# Designing a minibinder against a bacterial NADPH-dependent FMN reductase-like domain-containing protein

Target sequence: MREHGWESDEWPVLYERVMDADILVLCGPIWLGDNSSVMKHVIERLYACSSLLNERGQYAYYGRVGGCLITGNEDGVKHCAMNVLYSLQHLGYTIPPQADAGWIGEAGPGPSYLDPGSGGPENDFTNRNSSFMTWNLMHLAAMLQRADGIPPHGNRHTEWDAGCRPDYPNPEHR

Starting binder: MMILKVLIIMALLPADDDDDDDSELNKKKKKQNKTVKEIVAFLKELFEKNGPDFDVNVLIVIVGITDN

Predicted starting complex, target first:
């Protein structure tokens, strides 16, 4: 990715901005029913940093909120969104309700979102979901700030790596 | 800069200002990449107009379709 970029070489800048962001929204097209290879590459780069820990010993993405926007002129929006949101959630992001939005245009050769006749800006479903997504991302970010992140109980990797284990007996013993 | 920062970063394909832009496939790729940029502009407006009264950094990452 460093040698390739959409309009600039963006990976060193992206890493710094990801680590500074409270809310991350990954936005991309559907291509052949799936996310573009660039989307997958970004996810893999996020995963490469997933071993970093915050001050409390939790994964560094804890306390941050994730969402996505998927758009295209073909089937695949749910598949793309599920894979992006699962990836973010698994990395440590908190996913609010309705954390995906997008616009599905006419199949085949058709207008882009702002082209005359596309119907994109007037699409009630797209507009509602975009509004709900942005509000819920912000509400959840505010809730996490008020709670000072994810409480550091039972999820501190520094303690697990040091050999700490639960005090309660295993399920057979309960 | 205390309240809301919205930053857009494009994770891009190799430079696409080459002169071979008449192929049907390249037109489809450019159209989809254009659509992503256009609808993300709407998201940015939503964050900015409806932004919270707390300090928050929003990163929007746009990805496109690779040339290969």
């Amino acid at each position: 990715m460093r040698e390739h970029g959409w309009e600039s070489d963006e990976w060193p800048v992206l890493y710094e901005r990801v680590m500074d962001a409270d809310i991350l929204v990954l936005c991309g097209p559907i291509w052949l029913g799936d996310n573009s290879s660039v989307m997958k590459h970004v996810i893999e780069r996020l995963y490469a940093c997933s071993s970093l820990l915050n001050e409390r010993g939790q994964y560094a993405y804890y306390g941050r909120v994730g969402g996505c926007l998927i758009t295209g002129n073909e089937d695949g929006v749910k598949h793309c969104a599920m894979n992006v949101l699962y990836s973010l959630q698994h990395l440590g992001y908190t996913i609010p309700p309705q954390a995906d939005a997008g616009w599905i245009g006419e199949a085949g050769p058709g207008p882009s979102y702002l082209d005359p006749g596309s119907g994109g800006p007037e699409n009630d479903f797209t507009n509602r979901n975009s509004s709900f997504m942005t509000w819920n991302l912000m509400h959840l970010a505010a809730m996490l700030q008020r709670a000072d992140g994810i409480p550091p109980h039972g999820n501190r990797h520094t303690e697990w790596d040091a050999g700490c284990r639960p005090d309660y007996p295993n399920p057979e013993h309960r | 800069m205390m309240i809301l920062k919205v930053l857009i970063i494009m994770a891009l394909l190799p430079a696409d200002d080459d002169d071979d832009d008449d192929s049907e496939l390249n037109k489809k790729k450019k159209k989809q990449n254009k659509t992503v940029k256009e609808i993300v502009a709407f998201l940015k407006e939503l964050f900015e107009k409806n932004g919270p009264d707390f300090d928050v950094n929003v990163l929007i990452v746009i990805v496109g379709i690779t040339d290969n």

Nothing here is measured: every structure and every effect on binding comes from computational prediction.

## 1. P14N + F47W

Q: What does P14N + F47W do to predicted affinity?

A: Lowers it. On the binder's helix, Phe47 nestles among target Val25, Thr134, Leu137 and Met138. Tryptophan trades Val25 for Ile23, and neighbouring binder Leu46 loses Thr134, suggesting the larger ring fits poorly. Loop position 14 makes no lasting contact either way.

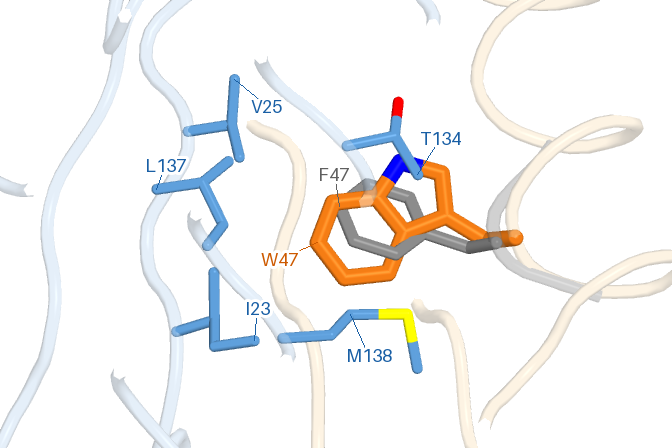
F47W (old side chain gray, new orange) beside target Ile23, Val25, Thr134, Leu137 and Met138 (blue). Dashes in these pictures mark polar contacts in a single prediction; a bond that most other predictions lack is treated as absent in the text.

## 2. L13T + T35F + F47Q + N57K

Q: Is L13T + T35F + F47Q + N57K harmful or helpful?

A: Very harmful, by prediction. No reliable pose emerges, so the new contacts are unknown. The substitutions remove Phe47's hydrophobic ring, enlarge helix residue Thr35 beside target Trp103, and replace second-strand Asn57, which hydrogen-bonds to target Asp20. Any could contribute; loop residue Leu13 has no steady contact to lose.

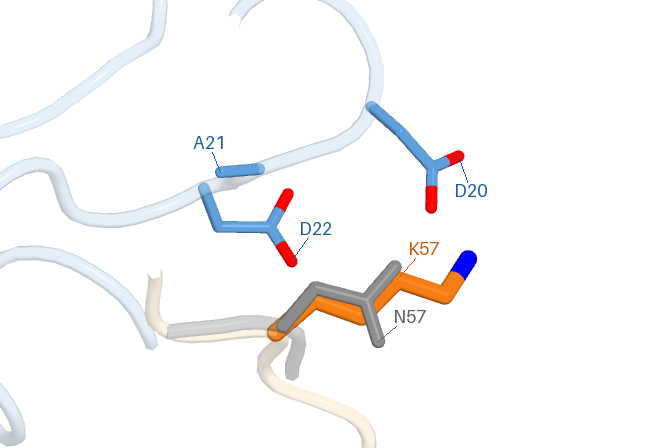
N57K with target Asp20, Ala21 and Asp22.

## 3. F54Y + I62T

Q: By your best estimate, does F54Y + I62T strengthen, weaken or preserve binding?

A: Strengthens it, by this estimate. Phe54, in a binder loop, lies against target Ala141, Ala142 and Gln145. Tyrosine keeps Ala142, reaches Trp135, Met138 and His139, and hydrogen-bonds to His139. Its hydroxyl plausibly explains the gain, since strand position 62 only grazes target Cys27 before and after, though neither substitution is tried alone. Both enter the working design.

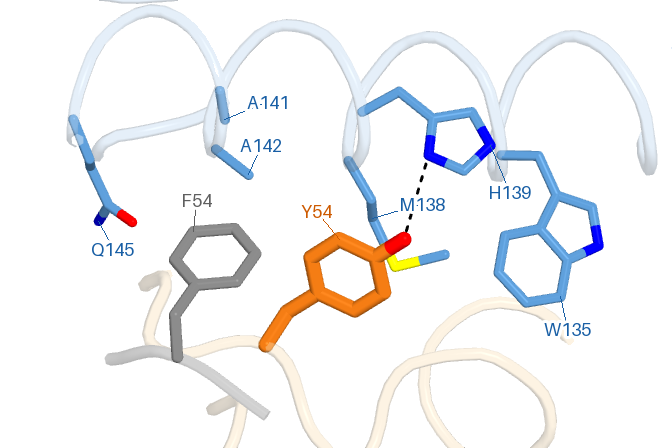
F54Y with target Trp135, Met138, His139, Ala141, Ala142 and Gln145.

## 4. K28L + K37D

Q: After K28L + K37D, does predicted binding go down?

A: No, it stays about level. On the helix, leucine keeps Lys28's contact with target Trp31 and adds Pro109, so a nonpolar chain seems sufficient there. Position 37 has no steady partner with either charge. Neither substitution is kept.

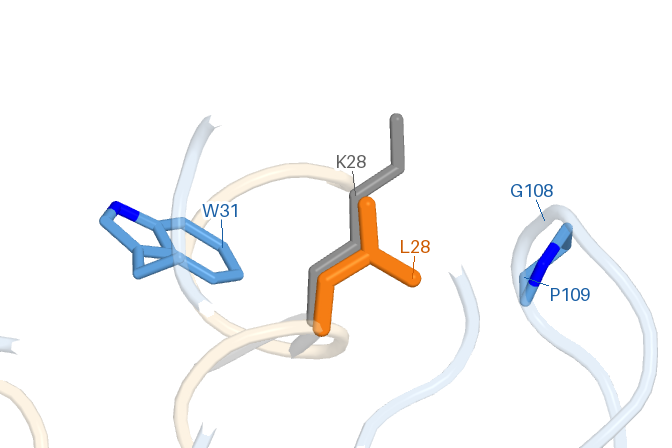
K28L with target Trp31, Gly108 and Pro109.

## 5. A11G + K37Q + L46H + L59I

Q: How does A11G + K37Q + L46H + L59I affect modelled affinity?

A: It lowers it. On the helix, His46 trades leucine's contact with target Ser130 for Ser131 and hydrogen-bonds to Thr134, while position 37 stays free. On the second strand, Ile59 retains leucine's contacts and adds target Ala21. These contacts don't explain the loss, though glycine at 11 may loosen the first strand.

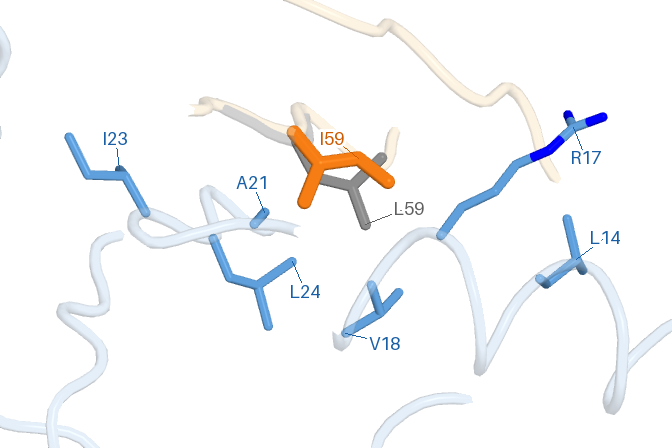
L59I with target Leu14, Arg17, Val18, Ala21, Ile23 and Leu24.

## 6. M10Q + I65L

Q: Would M10Q + I65L help or harm?

A: Neither, the prediction suggests. First-strand position 10 only brushes the target, at Trp6 before and Glu10 after. In the binder's tail, leucine covers target Pro29 and Trp31 as its isomer Ile65 does. The working design stays.

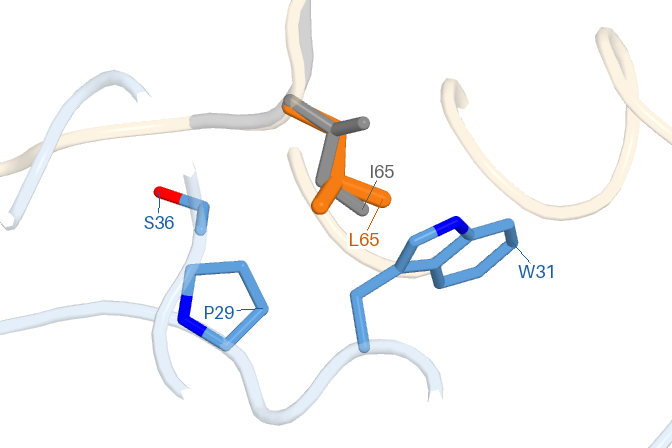
I65L with target Pro29, Trp31 and Ser36.

## 7. T35F + N50L

Q: Is T35F + N50L estimated to strengthen, weaken or preserve binding?

A: To weaken it. Binder Thr35 touches target Thr71, Trp103 and Tyr113 and hydrogen-bonds to the Tyr113 backbone. Phenylalanine cannot make that side-chain bond; it keeps Trp103 but turns to Gly72, Asn73 and Ser112. The site may prefer something small and polar, although Leu50, at the helix's end, also alters the interface by adding target Thr134 to Trp135.

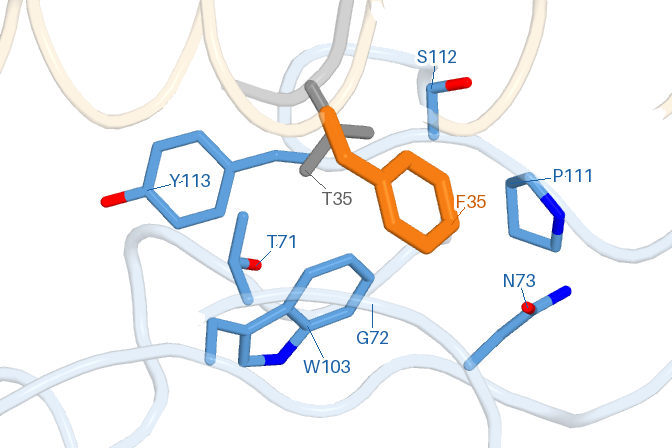
T35F with target Thr71, Gly72, Asn73, Trp103, Ser112 and Tyr113.

## 8. E38M + F42L

Q: Does modelled binding fall with E38M + F42L?

A: Yes, it falls. Glu38, on the helix, hydrogen-bonds to the backbone of target Tyr113 and Leu114. Methionine keeps the packing and removes a like charge near target Asp115, but forfeits those bonds, which may matter more. Nearby position 42 makes only glancing contact with either side chain.

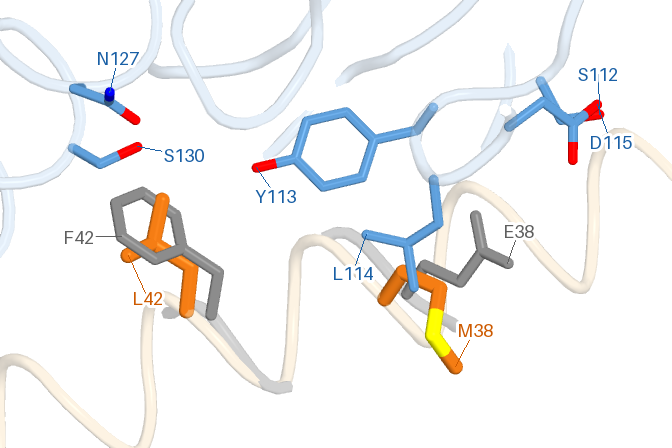
E38M + F42L with target Tyr113, Leu114, Asp115, Asn127 and Ser130.

## 9. L4S + M10F + F42Y + V63K

Q: What is L4S + M10F + F42Y + V63K expected to do to affinity?

A: Lower it. Second-strand Val63 pairs with the backbone of target Cys27 and rests on Val38 and Met39, a greasy spot that probably disfavors lysine. The pose shifts, Lys63 loses that hold, and binder Tyr54 leaves target His139. Ser4 gains a hydrogen bond to target Gln145 and Tyr42 settles on Ser130, while Phe10 stays marginal.

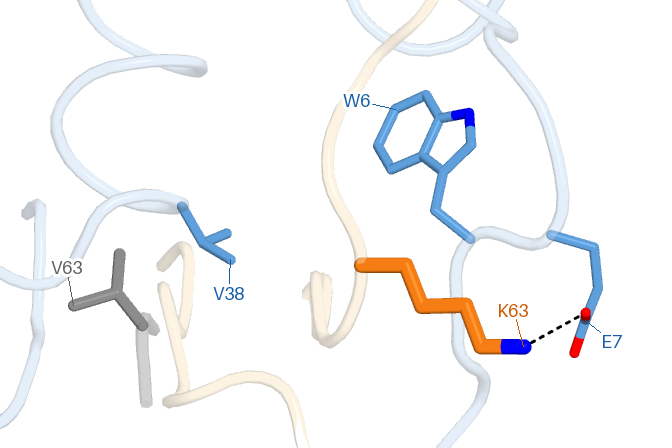
V63K with target Trp6, Glu7 and Val38, the old binder overlaid on the new pose.

## 10. E38R + N57P + G64L + I65L

Q: Is E38R + N57P + G64L + I65L helpful or harmful?

A: Harmful, in the prediction. Arg38 loses glutamate's hydrogen bonds, and binder Lys34 loses its salt bridge to target Asp115. Pro57 retains strand pairing but drops asparagine's bond to target Asp20. In the tail, Leu64 loses glycine's backbone bond to target Ser36. Leu65 is tolerated in variant 6, so the lost polar contacts are likelier causes.

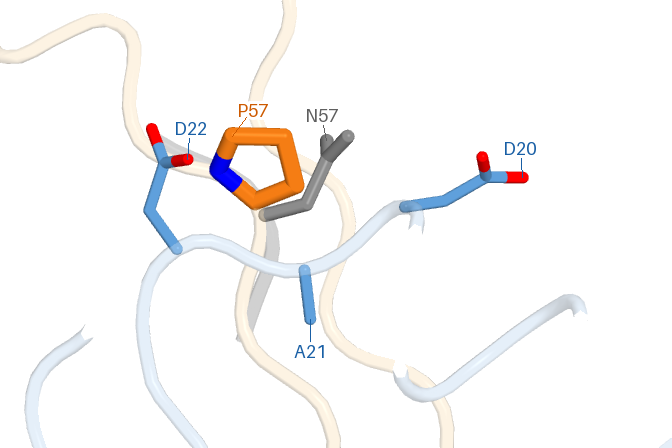
N57P with target Asp20, Ala21 and Asp22.

## 11. M10Y + E38D + L43Y + V56R

Q: What is your estimate for M10Y + E38D + L43Y + V56R: stronger, weaker or unchanged binding?

A: Weaker, by this estimate. Helix residue Leu43 sits against target Leu69, Met133 and Thr134. Tyrosine, perhaps too large, leaves them to hydrogen-bond with Asn127, and the pose shifts. The shorter Asp38 bonds to target Leu114 but no longer to Tyr113. On the strands, Arg56 gives up valine's contact with target Asp22, and Tyr10 hardly engages.

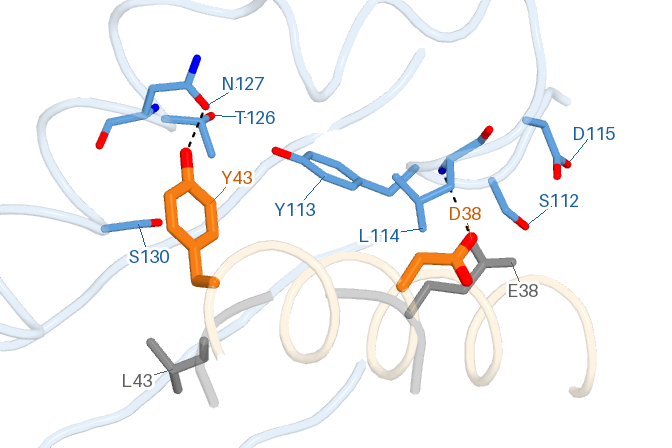
L43Y + E38D with target Tyr113, Leu114, Asp115, Asn127 and Ser130.

## 12. K37D + E38I + L46Q + I60L

Q: With K37D + E38I + L46Q + I60L, does predicted binding drop?

A: Yes, steeply. Ile38 cannot make glutamate's hydrogen bonds, and binder Lys31 loses its bonds to target Gly110 and Ser112, suggesting a looser hold on that loop. Gln46 keeps target Thr134 but loses Ser130, strand residue Leu60 settles on Val25, and Asp37 stays free. The contacts don't fully explain so large a drop.

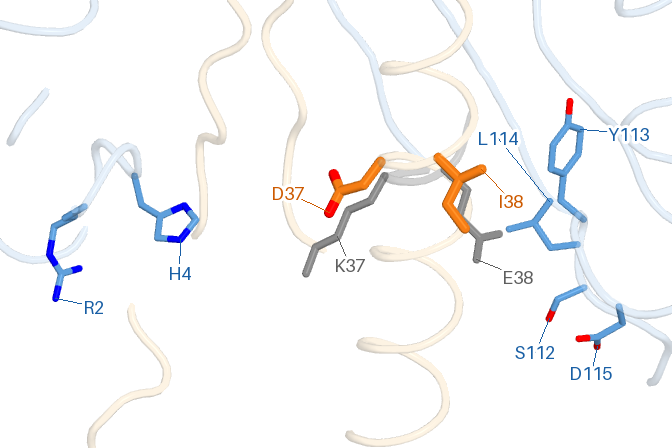
E38I + K37D with target Ser112, Tyr113, Leu114 and Asp115.

## 13. N50Y + G51I

Q: What does N50Y + G51I do to computed affinity?

A: Leaves it about unchanged. Where the helix meets the loop, Tyr50 keeps asparagine's contact with target Trp135, and both new side chains rest on Met138. Extra bulk here seems to buy little, and neither is adopted.

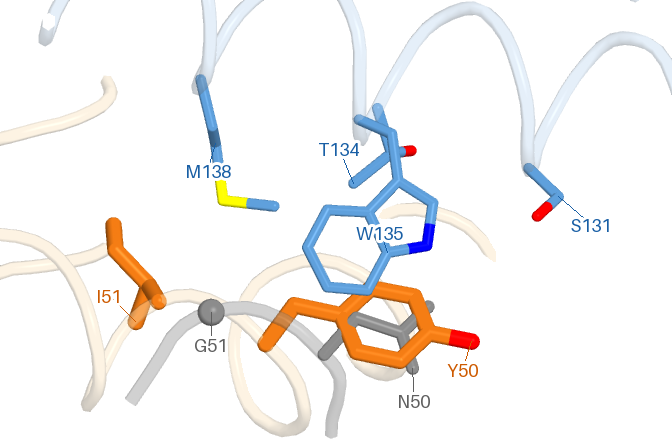
N50Y + G51I with target Ser131, Thr134, Trp135 and Met138.

## 14. M10Q + T35D + I39L + V61Y

Q: Does M10Q + T35D + I39L + V61Y harm or help?

A: It helps, by prediction. On the helix, Asp35 keeps threonine's hydrogen bond to the target Tyr113 backbone, and Leu39 swaps target Gly102 for Thr71 while holding Leu69, Trp103 and Tyr113. Gln10 remains peripheral.

The pose also shifts. Tyr61 abandons valine's backbone pairing with target Val25 and Cys27, instead hydrogen-bonding to Glu10 and touching Leu14. The binder's first strand takes over the pairing, and its Met2 reaches target Ala142, Gln145 and Arg146. This arrangement may explain the gain, but no single substitution can be credited. All four join the working design.

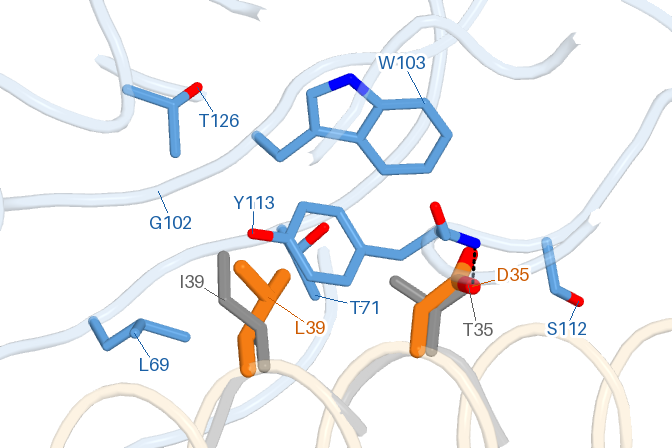
I39L + T35D with target Leu69, Thr71, Trp103, Ser112 and Tyr113.

## 15. I8L + L43V + L46S + P52M

Q: Would you estimate that I8L + L43V + L46S + P52M strengthens, weakens or preserves binding?

A: Roughly preserves it, by this estimate. Val43 holds target Leu69 and Met133 as leucine does, so a smaller aliphatic group seems adequate. Ser46 gives up most of leucine's packing and loop residue Met52 leaves target Trp135, while strand residue Leu8 firms up on Val25. These changes may offset one another, and none is kept.

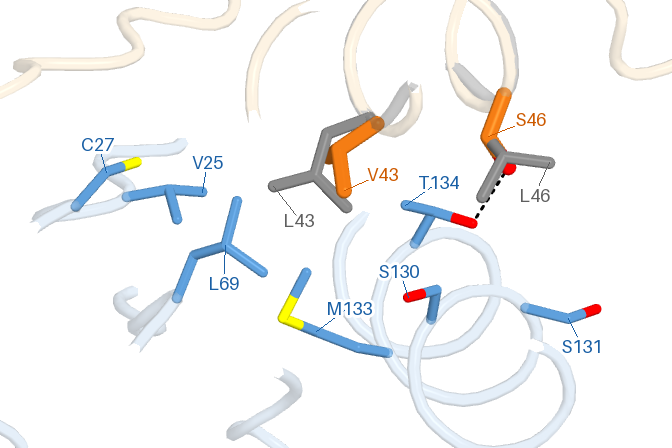
L43V + L46S with target Leu69, Ser130, Met133 and Thr134.

## 16. K5V + L25K + K29G + N50I

Q: After K5V + L25K + K29G + N50I, is binding predicted to go down?

A: Yes, it goes down. First-strand Lys5 forms a salt bridge with target Asp20 and backbone bonds with Asp22 and Ile23. With valine, the pose shifts and all are lost. On the helix, Lys25 and Gly29 largely release target Trp31. Ile50 adds Thr134 and Met138, apparently too little to compensate.

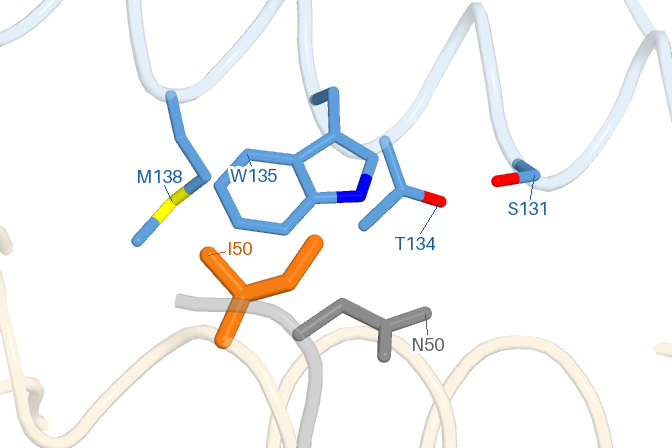
N50I with target Ser131, Thr134, Trp135 and Met138.

## What this target wants

The best design is variant 14, carrying M10Q + T35D + I39L + F54Y + V61Y + I62T. It is predicted to bind far better than the start, with a confidently modelled interface.

Final binder: MMILKVLIIQALLPADDDDDDDSELNKKKKKQNKDVKELVAFLKELFEKNGPDYDVNVLIYTVGITDN

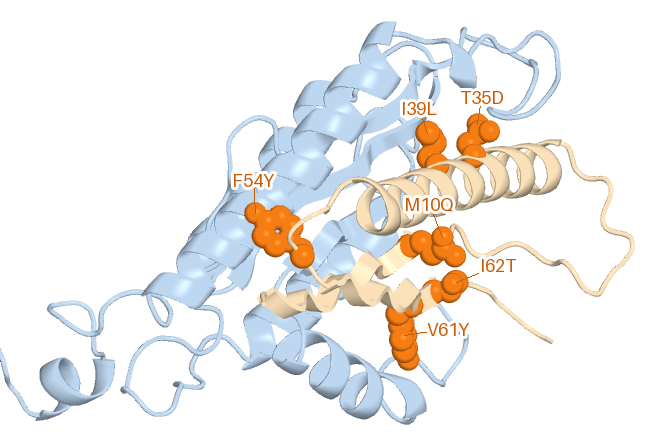
The final complex, target pale blue and binder pale orange, with side chains that differ from the start as orange spheres.

The predictions favor a binder strand paired along target Ile23 to Cys27, with hydrophobic Leu7 and Ile9 beside it and Lys5 facing target Asp20. On the binder's helix, they favor aliphatic residues at 39 and 43 against target Leu69, phenylalanine at 47, and side chains at 25 and 29 that cover target Trp31. Small polar residues at 35 and glutamate at 38 suit the target backbone at Tyr113 and Leu114, while tyrosines at 54 and 61 reach target His139 and Glu10.

Since substitutions come in groups, the warnings are inferences: avoid aromatic rings at binder positions 35 and 43, lysine at 63, and replacing Glu38 or Phe47. Added bulk at 50 and 51 brings no predicted gain.